The target is a thioredoxin family protein from Gracilibacillus.

Target sequence: MEDQRIDVYISDNNTECERLVDFLQEADISFTLKNTTENKQHLTDLQKNNIYLTPAIIIDDHYQVIGFQPDKIRRFLRK

Starting antibody Fv, numbered sequentially along each chain: VH: QVQLKQSGPGLVQPGGSLSITCTVSGFSLTKYIVHWVRQSPGKGLEWLGVIWTDGSTDYNTPFTSRLSINKDNSKSQVFFKMNSLQSNDTAIYYCARALIYFGRYFNYWGQGTLVTVSA VL: DIQMTQSPVILSVSPGERVSFSCRASQSVNLGVHWYQQRTNGSPRLLIKYAEDLASGIPSRFSGSGSGTDFTLSINSVESEDIADYYCQQSWNYPFTFGAGTKLELK

The two are predicted to dock like this:
């Protein structure tokens, strides 16, 4: 039982958000997508983590990566 | 492994209808979306439309009145139907796979179906 | 609709040379440009996505750059298998649109 919790925060009309989501799908990584444009509660939750930019990824409610940074993301993924 | 295999034919009379079946393998139509693109001498590569995983569609504006895209997830098939063809519809027609969330680029393409509209 | 303009129409180079393909959008498309290779009698093959991201299985001699309106595809050392037509495609706005292509040929 080694499932990671991966939350991905995005906004509309943002190609960096698209790059992150596509990277995760191509890597066959399961994640929860949280679109801050469609649901303002997601924006509020992101800001409570002191993150004010999208895309952002929060792994295991702990590790945070802001922007599309695949090498940093890989460091927090379990095998 | 990933393949999109298109049916032929080919030859359509002016005013006639075109039907192409795109049979996919190596992926599920519930996890990827399919676009249709054609390539003609007059207009080059031209985006025609997309079918989303839930079966809804979006068509390029000039084709909305005569284009219909459907699919059968259990058969791994996407069906392209276009009516009222004229000579300027002569082209190679492609189905192409895109990722589910944004679908911005086409990472696998069918082999193409040459369609000739002759008088 | 966003117009994609490719130049030149034809590129003629010797094997081993560096070559660059230009694609310009009629308005900003951010990073929403993707590049395809099409060999004679073949289907398009994705090379680069989002201006600079190499697609799976594409040799590292291919690279992409640009943002906004000006985009470049480069091959740092052309091989004979690279003889093909090359197309850019924008995905910023529907309908998605393609450039008219650049033909790469060897001298």
């Amino acid at each position: 039982m080694e499932d990671q919790r991966i939350d991905v925060y995005i906004s509309d009309n943002n190609t960096e958000c698209e790059r992150l989501v596509d990277f995760l799908q191509e890597a066959d990584i399961s994640f929860t997508l949280k679109n801050t444009t469609e649901n303002k509660q997601h924006l509020t939750d992101l800001q409570k983590n002191n993150i004010y930019l999208t895309p952002a990824i929060i792994i295991d409610d702990h590790y945070q990566v802001i922007g599309f940074q695949p090498d940093k993301i890989r460091r927090f993924l379990r095998k | 492994q990933v393949q999109l295999k298109q049916s032929g034919p080919g030859l359509v009379q002016p005013g006639g209808s075109l039907s192409i079946t795109c049979t996919v393998s190596g992926f599920s139509l519930t996890k990827y979306i399919v676009h249709w693109v054609r390539q003609s001498p007059g207009k080059g590569l031209e985006w025609l439309g997309v079918i989303w995983t839930d079966g809804s569609t979006d068509y390029n504006t000039p084709f909305t009145s005569r284009l219909s895209i459907n699919k059968d997830n259990s058969k791994s098939q996407v069906f392209f139907k276009m009516n009222s063809l004229q000579s300027n519809d002569t082209a190679i027609y492609y189905c192409a796979r895109a990722l589910i969330y944004f679908g911005r680029y086409f990472n696998y393409w069918g082999q193409g179906t040459l369609v000739t509209v002759s008088a | 609709d966003i117009q994609m303009t490719q130049s030149p129409v034809i590129l003629s180079v010797s094997p081993g040379e560096r070559v660059s393909f230009s694609c310009r959008a009629s308005q900003s498309v951010n990073l929403g440009v993707h590049w395809y290779q099409q060999r004679t009698n073949g289907s398009p093959r994705l090379l680069i996505k989002y201006a600079e991201d190499l697609a799976s299985g594409i040799p590292s001699r291919f690279s992409g750059s640009g943002s906004g309106t000006d985009f470049t595809l480069s091959i740092n050392s052309v091989e004979s298998e690279d003889i093909a037509d090359y197309y850019c495609q924008q995905s910023w706005n529907y309908p998605f649109t393609f450039g008219a292509g650049t033909k790469l040929e060897l001298k």

All structures here are computed, and every effect on binding is a prediction rather than a measurement.

## VH position 31

What does VH K31R do in CDR-H1? The predicted effect is about neutral. Both residues hydrogen-bond to target Q25 through the backbone, so the side chain probably matters little. Only improvements are carried forward, and the starting Fv remains the best design so far.

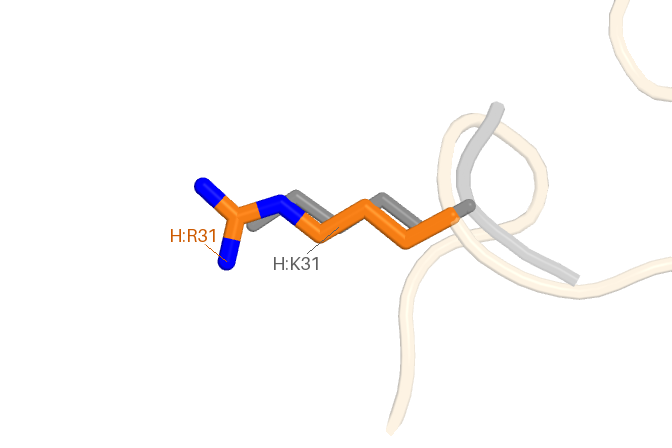
VH K31R, with the old side chain gray and the new one orange; target residues, blue in close-ups, are too distant to appear. Throughout, dashed lines are the polar contacts of just the one model drawn; a bond that most other predictions lack is treated as absent in the text.

## VL positions 52 and 53

How does VL E52W + D53I fare in CDR-L2? Its predicted effect is negative. Both acids form salt bridges with target R19, whereas W52 finds no stable contact and I53 only rests against that arginine. Lost charge pairing is a likely cause, though neither substitution is isolated.

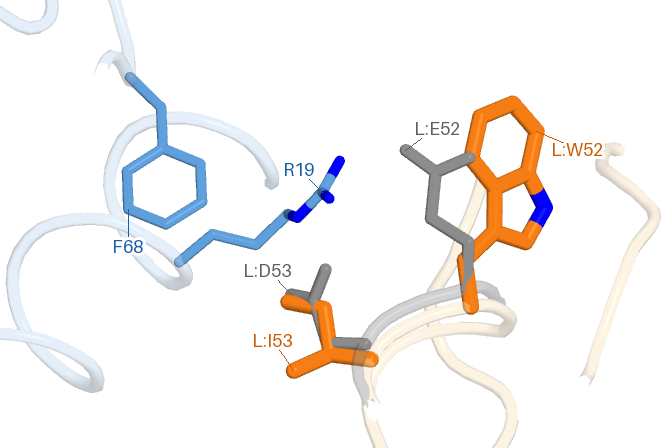
VL E52W + D53I with target R19 and F68.

## VH position 101

What about VH Y101V in CDR-H3? The predicted effect is positive, making this the best design so far. Tyrosine lies against target V21, Q25, F31 and L33, while valine reaches just V21 and Q25. Elsewhere, VL K49 gains a salt bridge to target D22, and the VL L31 backbone hydrogen-bonds to target T15. Removing the ring may let the Fv settle differently.

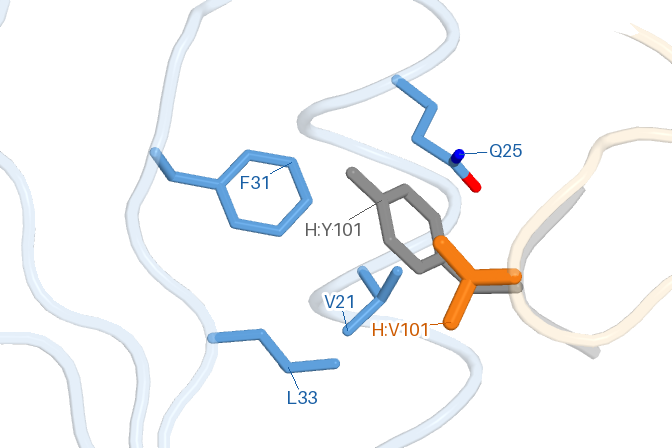
VH Y101V with target V21, Q25, F31 and L33.

## VH position 107

What follows from VH N107E, also in CDR-H3? Against the best design so far, the predicted effect is negative. Asparagine only grazes target E26, and glutamate puts a like charge beside it, suggesting repulsion. VL K49 also loses its salt bridge to target D22.

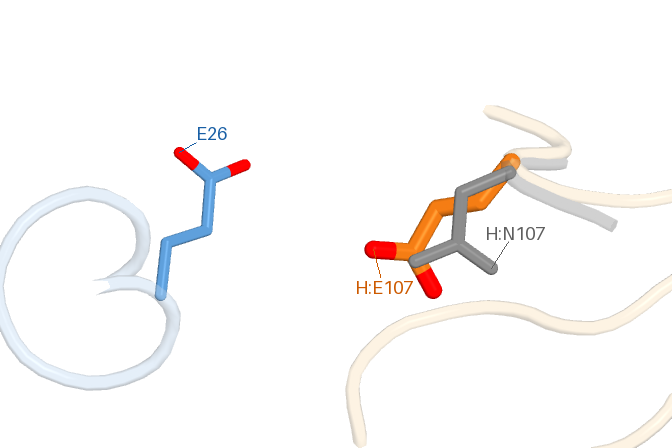
VH N107E with target E26.

## VH position 105 and VL position 50

How does VH Y105F + VL Y50F compare? This candidate has a strongly negative predicted effect. VH Y105 in CDR-H3 hydrogen-bonds to target D22, and VL Y50 in CDR-L2 to target E18. Phenylalanine lacks the hydroxyl for such bonds, which may explain the result. However, no reliable binding arrangement emerges, and the two substitutions cannot be separated.

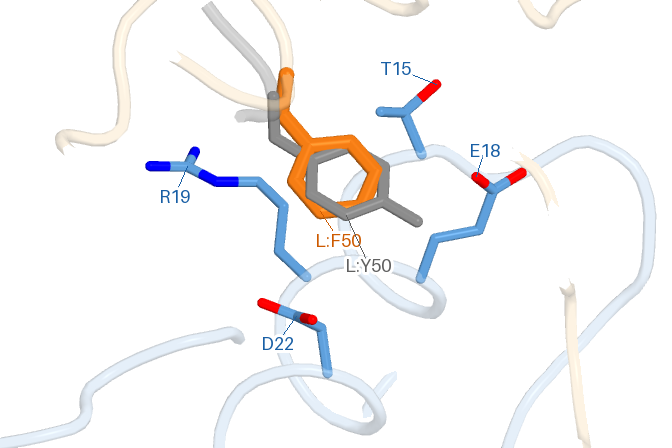
VL Y50F with target T15, E18, R19 and D22.

## VL position 49

What does the framework substitution VL K49N bring? The effect is predicted to be strongly negative. Lysine forms salt bridges with target D22 and E26, while the shorter, neutral asparagine holds no lasting contact. These helix acids appear to need a positive partner with enough reach.

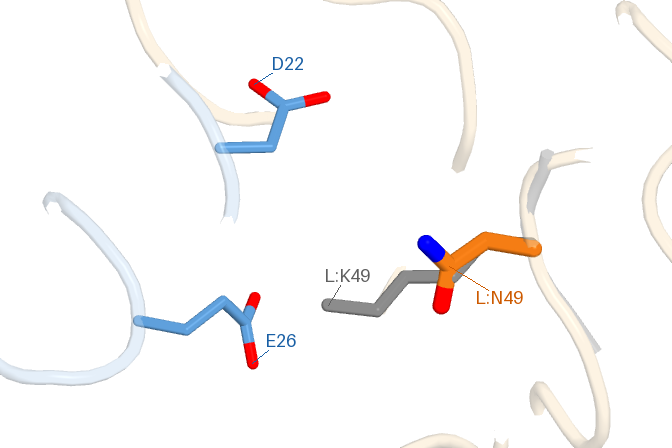
VL K49N with target D22 and E26.

## VL position 53

What happens with VL D53E? The predicted effect is negative, and large. Glutamate keeps the salt bridge to target R19 and adds packing against it, so the local contacts do not explain the drop. VL N30 and L31 lose contacts with target T15, hinting that the longer side chain shifts the fit.

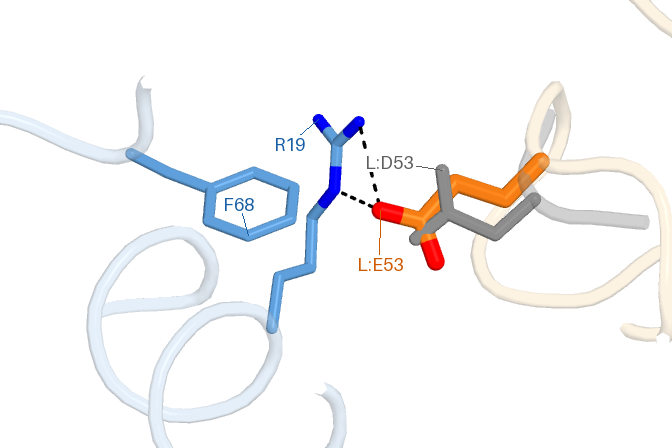
VL D53E with target R19 and F68.

## VH positions 99 and 100

Where does VH L99Y + I100K in CDR-H3 lead? It has a positive predicted effect and joins VH Y101V in the best design so far. Leucine touches target Q25, and the larger tyrosine covers E26 too. Position 100 merely brushes Q25 either way. Nearby, the VH V101 backbone gains a hydrogen bond to target Q25, and VH F102 reaches target I10. Broader packing may help, as may a lysine near an acidic surface, but the credit belongs to the pair.

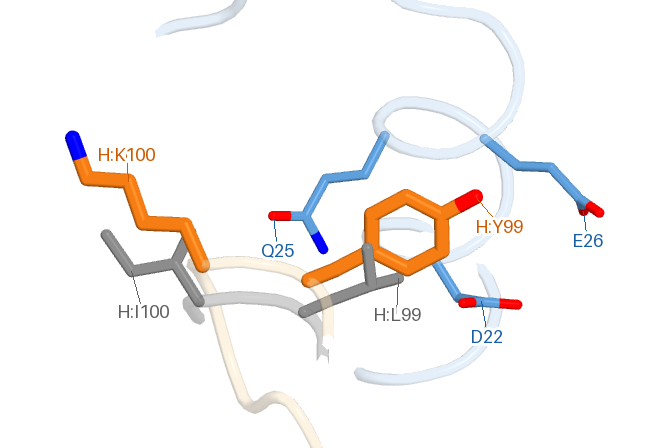
VH L99Y + I100K with target D22, Q25 and E26.

## VH position 105 and VL position 50 again

What comes of VH Y105E + VL Y50N? A strongly negative effect is predicted. The tyrosines pack and hydrogen-bond along target E18, R19 and D22, and without them the complex cannot be placed with confidence. Losing the rings and adding an acid near D22 could both contribute.

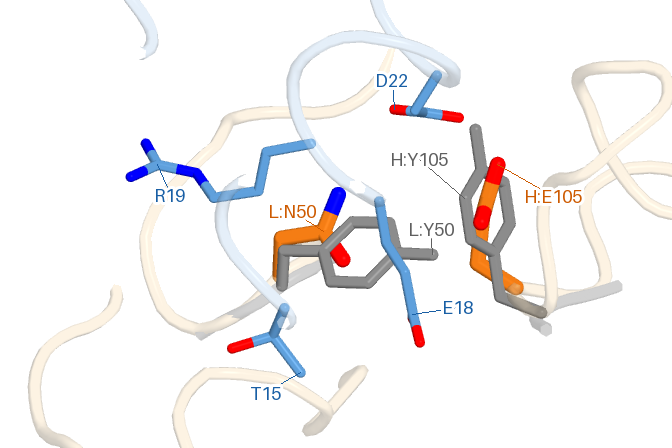
VH Y105E + VL Y50N, laid onto the earlier design's pose, with target T15, E18, R19 and D22.

## VH position 104 and VL position 53

And VH R104L + VL D53P? Here the predicted effect is strongly negative. In CDR-H3, leucine keeps arginine's packing on target E18 but cannot form its salt bridge. Proline gives up aspartate's pairing with target R19. VL E52 also loses its bridge to R19, and VL Y50 its hydrogen bond to E18. The polar network seems to unravel, and either substitution could be responsible.

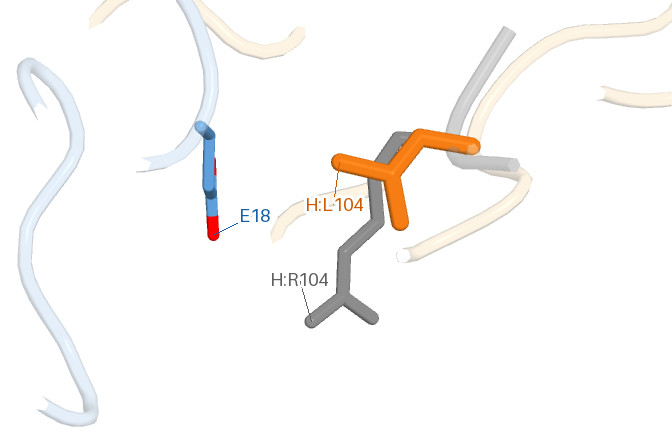
VH R104L with target E18.

## VL position 49 again

How does VL K49R perform? Its predicted effect is negative. Lysine bridges target D22 and E26, whereas arginine bridges D22 and only leans on E26. VL D53 also comes close to the like charge of D22. Together with the asparagine candidate, this suggests that both charge and side-chain shape count.

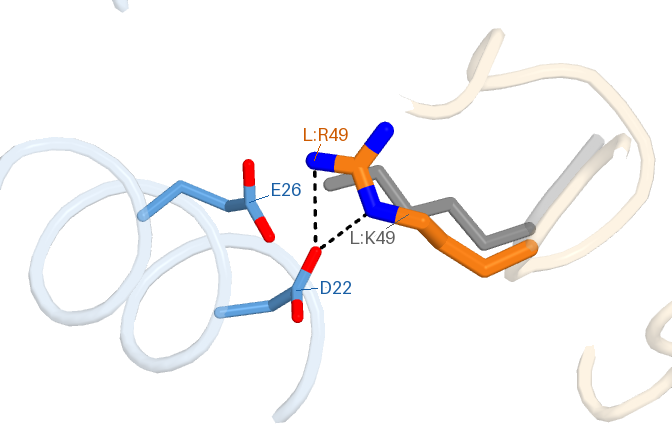
VL K49R with target D22 and E26.

## VH position 101 again

What difference does VH V101L make? The predicted effect is essentially neutral, so valine stays. Leucine keeps the contacts with target V21 and Q25 and also reaches F31 and L33, as tyrosine does in the starting Fv. Touching those outer residues apparently brings little net benefit.

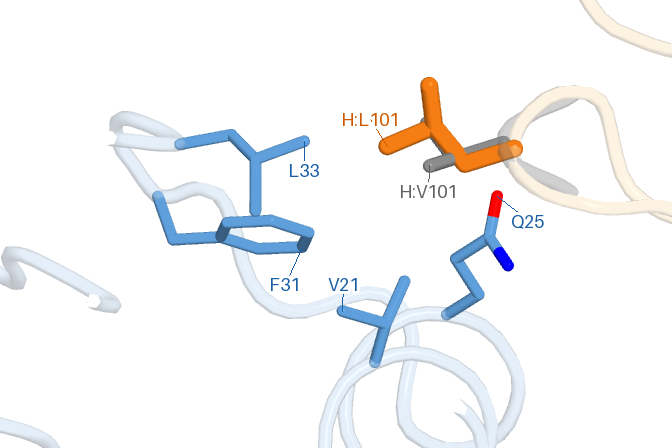
VH V101L with target V21, Q25, F31 and L33.

## VL position 53 again

What does VL D53F do? The predicted effect comes out negative. The ring lies against target R19 and F68, but the salt bridge to R19 is gone, as is the VL L31 backbone bond to target T15. Since glutamate fares poorly too, this position seems to favor aspartate's combination of charge and short length.

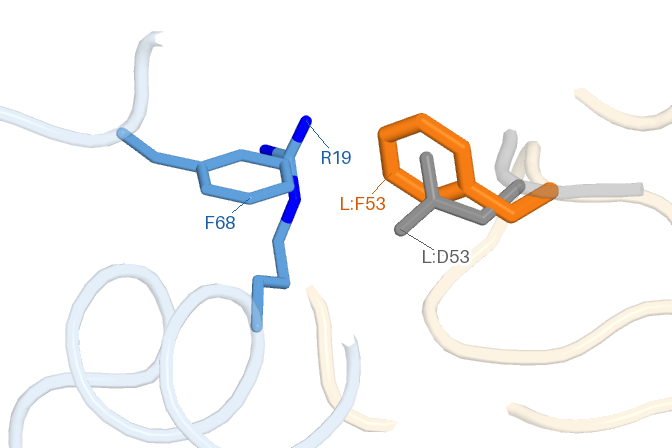
VL D53F with target R19 and F68.

## VL position 30

How about VL N30Q in CDR-L1? With a positive predicted effect, this candidate becomes the best design so far. Asparagine only rests on target T15. Glutamine keeps that contact, hydrogen-bonds to T15, and also bonds to the backbone of target N13 and T15. One more methylene probably brings the amide within reach of the spot where a loop enters the helix.

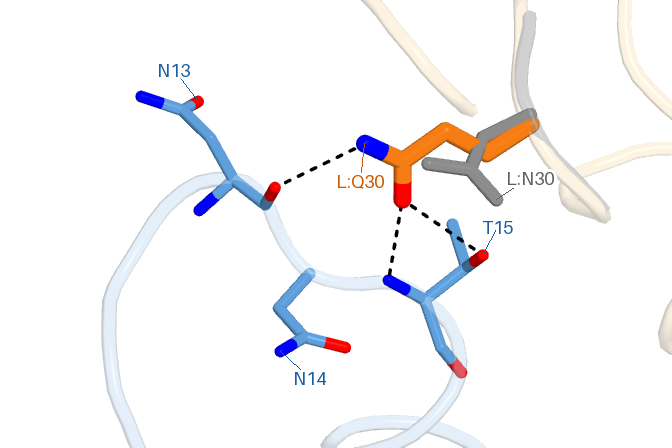
VL N30Q with target N13, N14 and T15.

## VL position 50

What is the result of VL Y50D? The predicted effect is strongly negative. Tyrosine hydrogen-bonds to target E18 and lies across E18, R19 and D22, while aspartate yields no dependable model of the complex. This substitution stands alone, so position 50 itself matters. A short acid plausibly loses the packing and repels the target's acids.

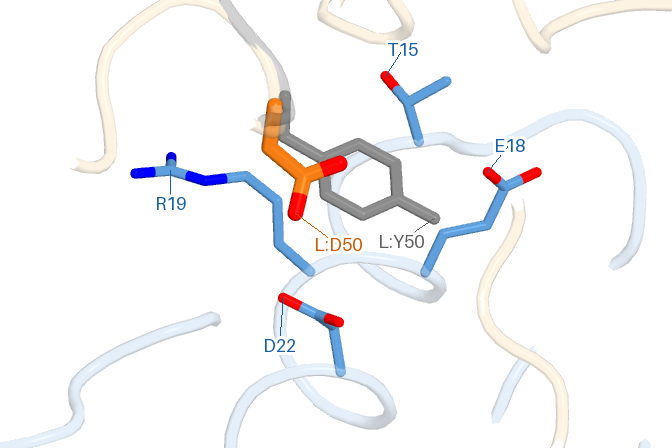
VL Y50D, laid onto the earlier design's pose, with target T15, E18, R19 and D22.

## VL positions 50 and 52

What does VL Y50I + E52D change? It has a large negative predicted effect. Isoleucine still touches target R19 and D22 but loses E18, while D52 keeps the salt bridge to R19. VL Q30 also loses its bonds to the target backbone. Losing tyrosine fits the other results at position 50, though the shorter acid may contribute.

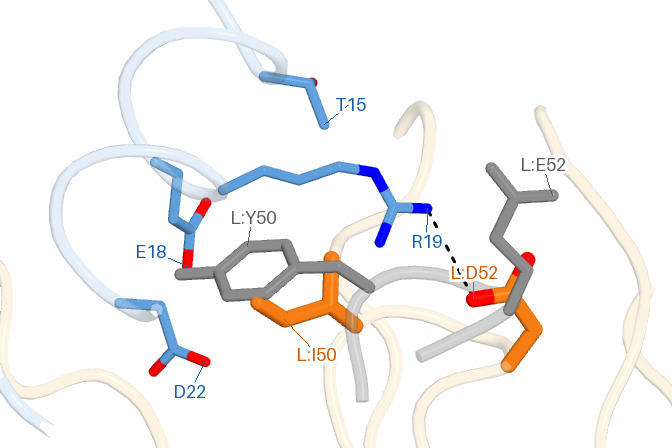
VL Y50I + E52D with target T15, E18, R19 and D22.

## What the target wants

The best design overall carries VH L99Y + I100K + Y101V and VL N30Q. It is predicted to bind far better than the starting Fv, with a confidently modelled interface.

Final sequences: VH: QVQLKQSGPGLVQPGGSLSITCTVSGFSLTKYIVHWVRQSPGKGLEWLGVIWTDGSTDYNTPFTSRLSINKDNSKSQVFFKMNSLQSNDTAIYYCARAYKVFGRYFNYWGQGTLVTVSA VL: DIQMTQSPVILSVSPGERVSFSCRASQSVQLGVHWYQQRTNGSPRLLIKYAEDLASGIPSRFSGSGSGTDFTLSINSVESEDIADYYCQQSWNYPFTFGAGTKLELK

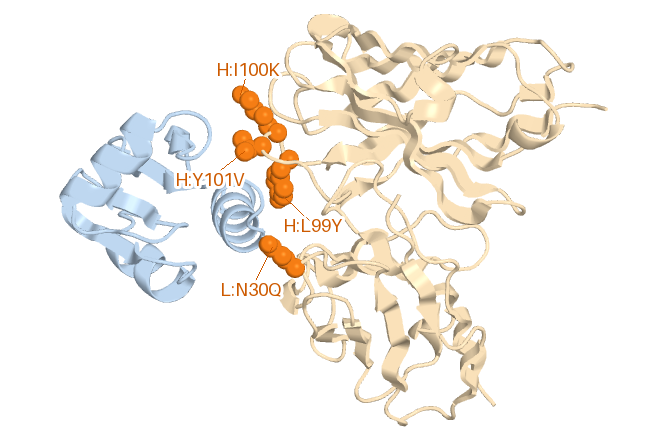
The final complex, with the target pale blue, the binder pale orange and the changed side chains as orange spheres.

The predictions favor a binder that matches the charges along the target helix from T15 to E26. Target E18 pairs with VH R104, target R19 with VL E52 and D53, and target D22 and E26 with VL K49. Tyrosines at VL 50 and VH 105 supply both packing and hydrogen bonds to the helix acids.

Around target V21 and Q25, the favored choices are valine or leucine at VH 101 and the Y99 and K100 pair, with VH F102 reaching target I10. Near target N13 and T15, a long neutral amide at VL 30 is preferred, alongside the packing of VL W92.

The predictions argue against replacing the two central tyrosines, adding an acid beside target E26, or trading salt bridges for nonpolar contact. Even charge-preserving substitutions are disfavored at VL 49 and 53, where lysine and aspartate appear to have the shapes this surface needs.